Engineer: What surface does this minibinder cover on its target, a TLDc domain-containing protein from Entamoeba?

Target sequence: MSECIIFDSDLQGWNKEEFCKSILNKSYLSFYIQTNSNLVFGFHLTKSIKIIDYYSYDSQLSFFLYFPNKKQLPSNPMNQWIGICIPTEERNTLFHLGMNDFESDVNFLTIRNTKLFSRVHLLDDFFLLEEGDILPEMEFQILRLIVIQVL

Starting binder, 90 residues: MTERLKKRRKRADELAEELERESKKSPALRDLYEKFMSMNRLYRRYQDVYMGPGGNLSPEQIKAYEDFYERWIEINERKLKRLKKELAEQ

Analyst: The binder's second and third helices cover a largely hydrophobic patch, including the target's Pro77, Met78, Trp81, Leu122, Phe126 and Leu128, with acidic residues such as Asp125 alongside. Every structure and outcome discussed here is computed rather than measured.

Engineer: What does Tyr65Trp do? The tyrosine, on helix 3, rests against the target's Pro77 and Met78.

Analyst: Computed binding is about level, so tyrosine stays. Tryptophan touches the same residues, and its larger ring appears to add nothing.

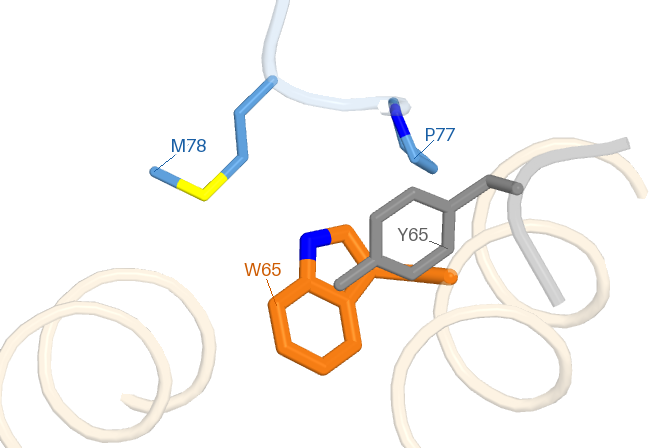
Tyr65Trp beside target Pro77 and Met78, with the old side chain gray, the new one orange and target residues blue. Each close-up shows one of several predicted models, with close polar atoms joined by dashes; the text counts only contacts that most of the models share.

Engineer: And Phe68Trp, a turn along, where phenylalanine meets the target's Asn76, Met78 and Leu128?

Analyst: This variant is a better predicted binder and becomes the best design so far. Tryptophan spans the target loop from Pro74 to Pro77, plus Phe127 and Leu128. That broader coverage probably outweighs a lost salt bridge between binder Lys79 and target Asp125.

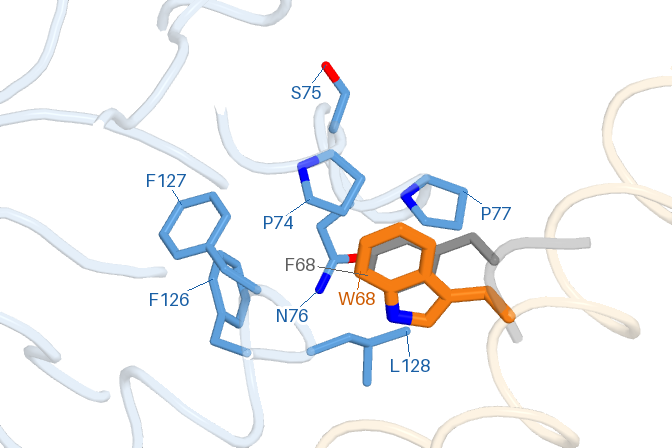
Phe68Trp with target Pro74 to Pro77 and Phe126 to Leu128.

Engineer: On helix 2, Tyr50 now touches target Trp81 and hydrogen-bonds to it. How does Tyr50Leu fare?

Analyst: It is comparable by the score and is not kept. Leucine still touches Trp81 without the hydrogen bond, so either that bond matters little or new contacts elsewhere compensate.

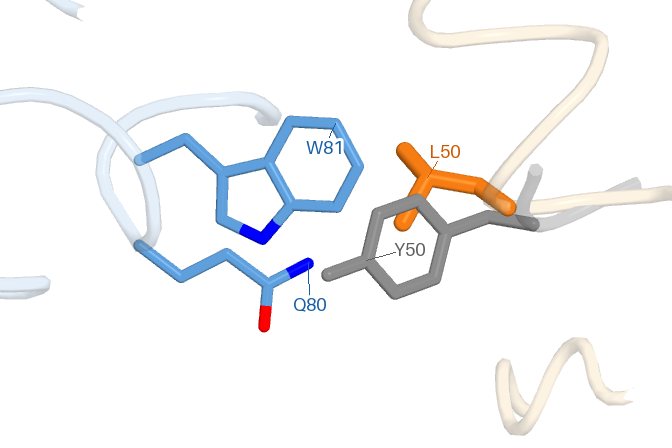
Tyr50Leu beside target Gln80 and Trp81.

Engineer: What about Ile75Asn, where the helix 3 isoleucine leans on target Leu128?

Analyst: Computed binding goes down. Asparagine only grazes the target's Asp124 and Leu129, and the binder's own Asn76 loses its hydrogen bond to target Asp125. A polar amide is probably a poor substitute for hydrocarbon beside Leu128.

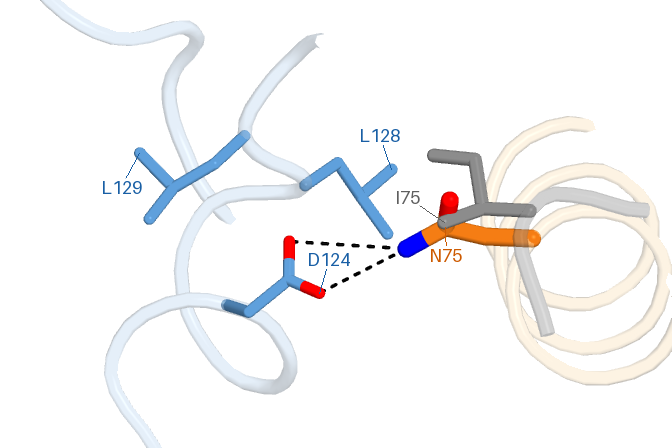
Ile75Asn with target Asp124, Leu128 and Leu129.

Engineer: Met39, on helix 2, lies against the target's Asp125 and Phe126. What happens with Met39Leu?

Analyst: The variant is a far poorer predicted binder. It cannot be placed reliably on the target, so its contacts are unknown. Leucine is also hydrophobic, but its branched shape may not fit where the longer, flexible methionine does.

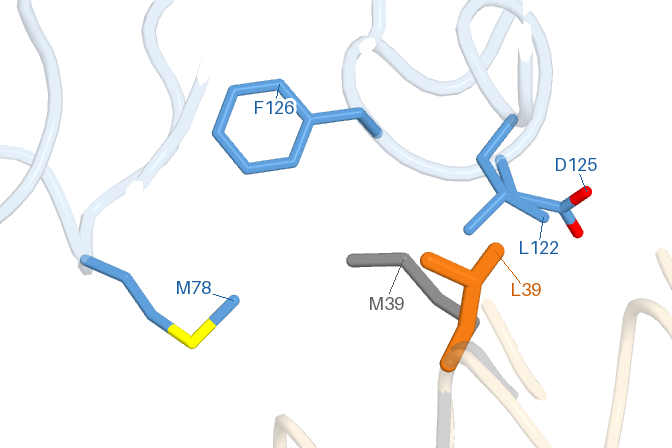
Met39Leu laid onto the earlier design's pose, with target Met78, Leu122, Asp125 and Phe126.

Engineer: And Trp72Ser? That helix 3 tryptophan touches target Asp125 and Leu128, and hydrogen-bonds to the aspartate.

Analyst: Computed binding drops steeply, and the modelled complex is too uncertain to read. Serine is presumably too small to replace either the ring's packing surface or its reach to Asp125.

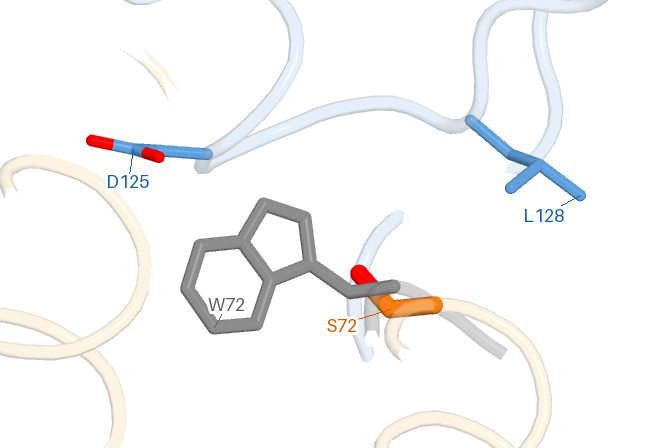
Trp72Ser beside target Asp125 and Leu128.

Engineer: Returning to the binder tyrosine over target Pro77 and Met78, what does Tyr65Phe give?

Analyst: An about equally good predicted binder, so the change is not adopted. Phenylalanine keeps the Met78 contact but not Pro77. The hydroxyl seems dispensable.

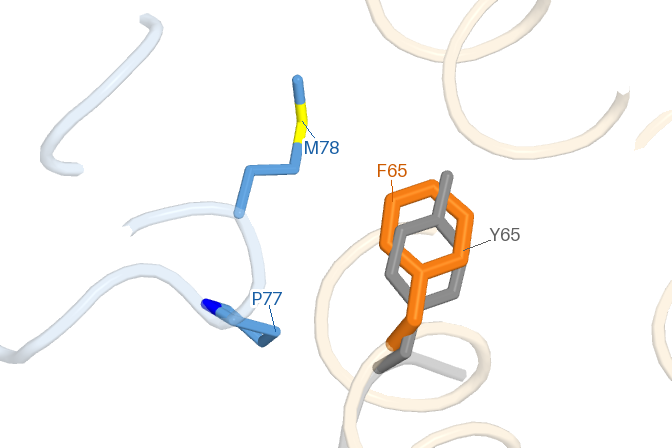
Tyr65Phe with target Pro77 and Met78.

Engineer: How about Tyr65Val, replacing the same ring against those same target residues?

Analyst: It is superior by the score, and Val65 joins Trp68 in the best design so far. Valine touches both Pro77 and Met78, while binder Tyr43 gains hydrogen bonds to target Asn76 and the backbone of Asp125. Since the three aromatics behave alike here, a compact side chain may let the helices settle more favorably.

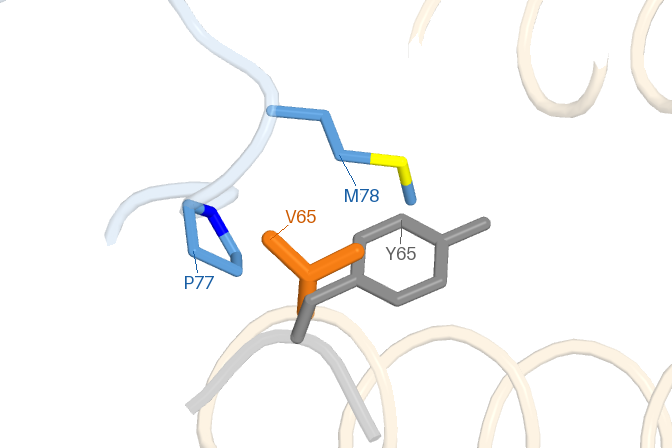
Tyr65Val with target Pro77 and Met78.

Engineer: Tyr46, on helix 2, now contacts the target's Met78 and Gln80. What does Tyr46Trp do?

Analyst: Computed binding hardly moves, and tyrosine is retained. Tryptophan lies against target Met78 and Trp81. Binder Lys35 gains salt bridges to target Asp124 and Asp125, but binder Tyr43 loses its bond to target Asn76, so the effects may cancel.

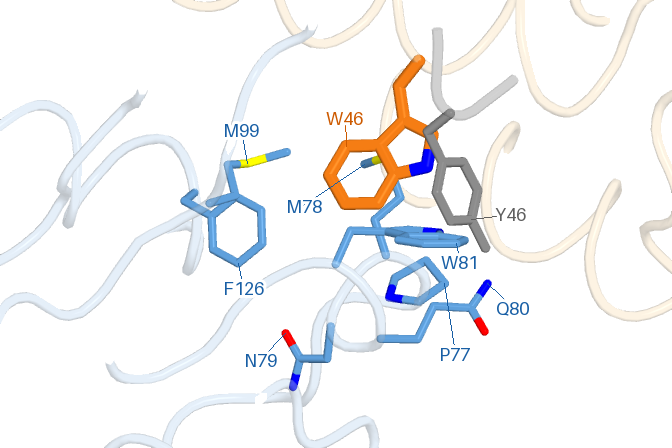
Tyr46Trp among target Pro77 to Trp81, Met99 and Phe126.

Engineer: What of Arg71Met, on helix 3, where arginine rests on target Leu128?

Analyst: That variant is inferior by the score. Methionine touches Leu128 too, and the contacts do not explain the decline.

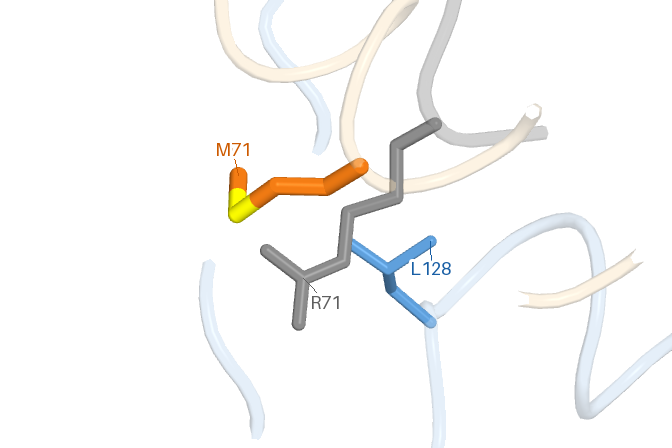
Arg71Met beside target Leu128.

Engineer: And Tyr46Ile, at the tyrosine that meets target Met78 and Gln80?

Analyst: Computed binding goes down sharply. Isoleucine reaches the target's Met78, Trp81 and Met99, but binder Arg45 and Val49 both lose Trp81, and binder Tyr43 loses its bond to target Asn76. As tryptophan is tolerated, a broad aromatic ring is probably what organizes this region.

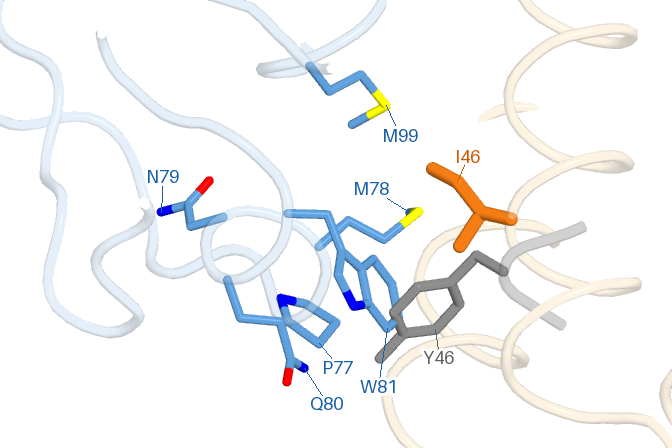
Tyr46Ile among target Pro77 to Trp81 and Met99.

Engineer: Ser38, on helix 2, has no consistent contact with the target. How does Ser38Ile turn out?

Analyst: It makes a better predicted binder and is carried forward with Trp68 and Val65. Isoleucine reaches target Val106, likely extending the hydrophobic interface where serine falls short. A salt bridge also appears between binder Arg82 and target Glu131.

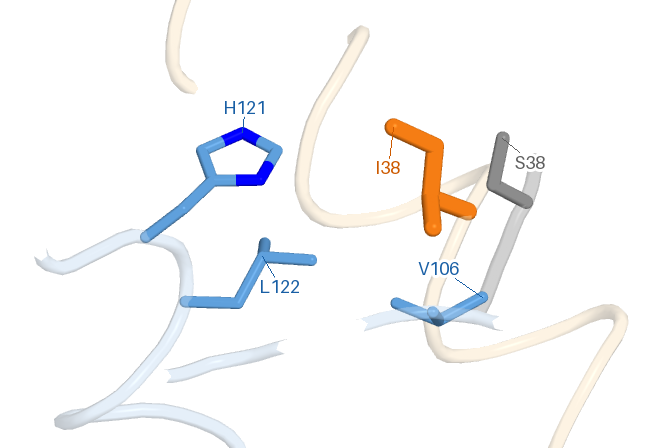
Ser38Ile with target Val106, His121 and Leu122.

Engineer: What about Arg45Tyr? This helix 2 arginine lies on target Trp81 and forms salt bridges with Asp101 and Glu103.

Analyst: By the score, it is inferior to the best design so far. Tyrosine touches target Trp81 and Phe102 but has no charge to pair with the acids. That probably accounts for the loss, even though binder Arg41 picks up Asp101.

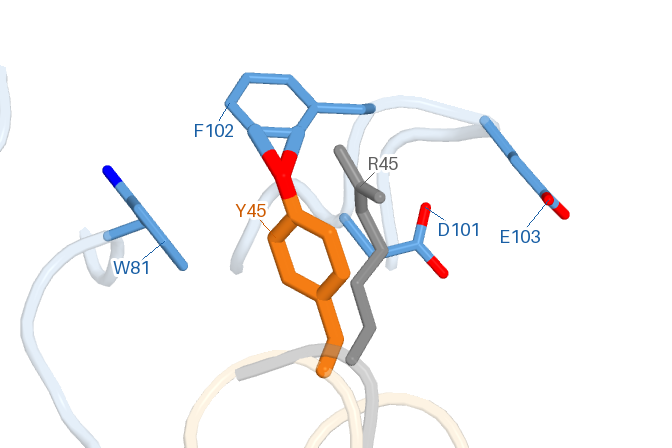
Arg45Tyr with target Trp81, Asp101, Phe102 and Glu103.

Engineer: And Arg45Gln, replacing that same link to the target's Trp81 and acidic pair?

Analyst: This is also a poorer predicted binder. Glutamine preserves contact with Trp81 and Asp101 but cannot form salt bridges. Together, the two neutral replacements suggest that positive charge matters here.

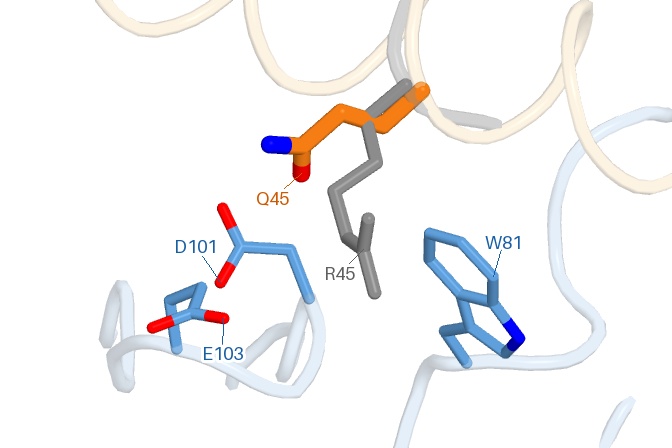
Arg45Gln with target Trp81, Asp101 and Glu103.

Engineer: Val49, a turn further along helix 2, also touches target Trp81. What does Val49Leu do?

Analyst: Computed binding goes down. Leucine has the same partner, so the contacts offer no clear reason.

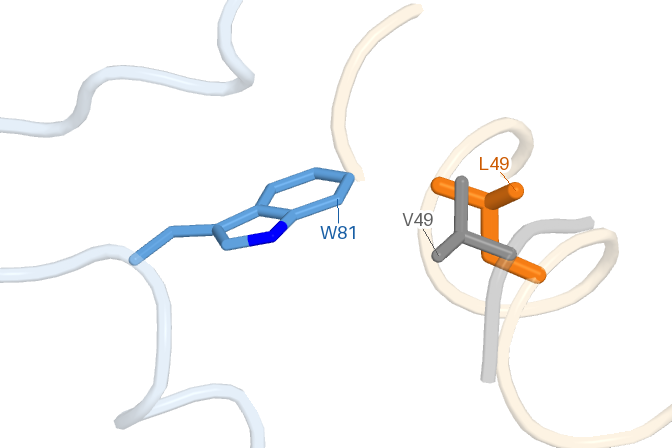
Val49Leu beside target Trp81.

Engineer: How does Lys35Val fare, where the helix 2 lysine lies against target Leu122?

Analyst: It is inferior by the score, so lysine stays. Valine still touches Leu122, but binder Met39 loses that contact, binder Arg45 loses its bridge to target Glu103, and binder Trp68 leaves target Pro74. The binder may sit differently, at a cost that new polar contacts from its Arg41 do not repay.

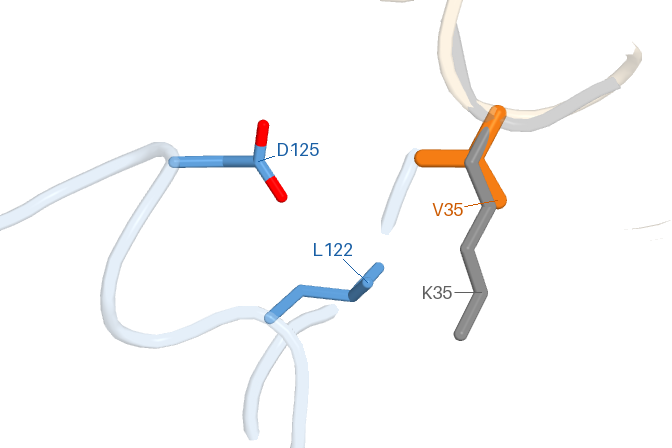
Lys35Val with target Leu122 and Asp125, the old binder laid onto the new pose.

Engineer: Which design ranks highest overall?

Analyst: Ser38Ile + Tyr65Val + Phe68Trp. It is a far better predicted binder than the start, and its interface is modelled with confidence.

Its sequence: MTERLKKRRKRADELAEELERESKKSPALRDLYEKFMIMNRLYRRYQDVYMGPGGNLSPEQIKAVEDWYERWIEINERKLKRLKKELAEQ

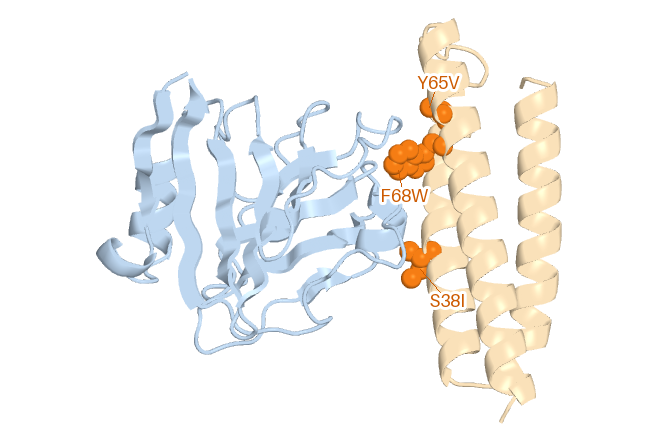
The whole final complex, target pale blue and binder pale orange, with Ser38Ile + Tyr65Val + Phe68Trp as orange spheres.

Engineer: So what does this target want from a binder?

Analyst: The predictions favor closely fitted hydrophobic side chains, with positive charge facing the target's acids. On the binder, Met39, Trp72 and an aromatic ring at 46 appear to matter most: methionine against target Phe126, tryptophan bonded to target Asp125, and tyrosine or tryptophan over target Met78.

They also favor a broad tryptophan at binder position 68 across the target's Pro74 to Pro77 loop, a compact valine at 65, and isoleucines at 38 and 75 against target Val106 and Leu128 respectively. Binder Arg45 suits target Asp101 and Glu103, while position 50 accepts tyrosine or leucine.

The changes to avoid in the binder are removing the rings at 46 or 72, putting a polar amide at 75, and neutralizing 45. Lys35 and Arg71 also outrank their hydrophobic replacements. Even conservative swaps need care, since leucine lowers computed binding at 49 and does so severely at 39.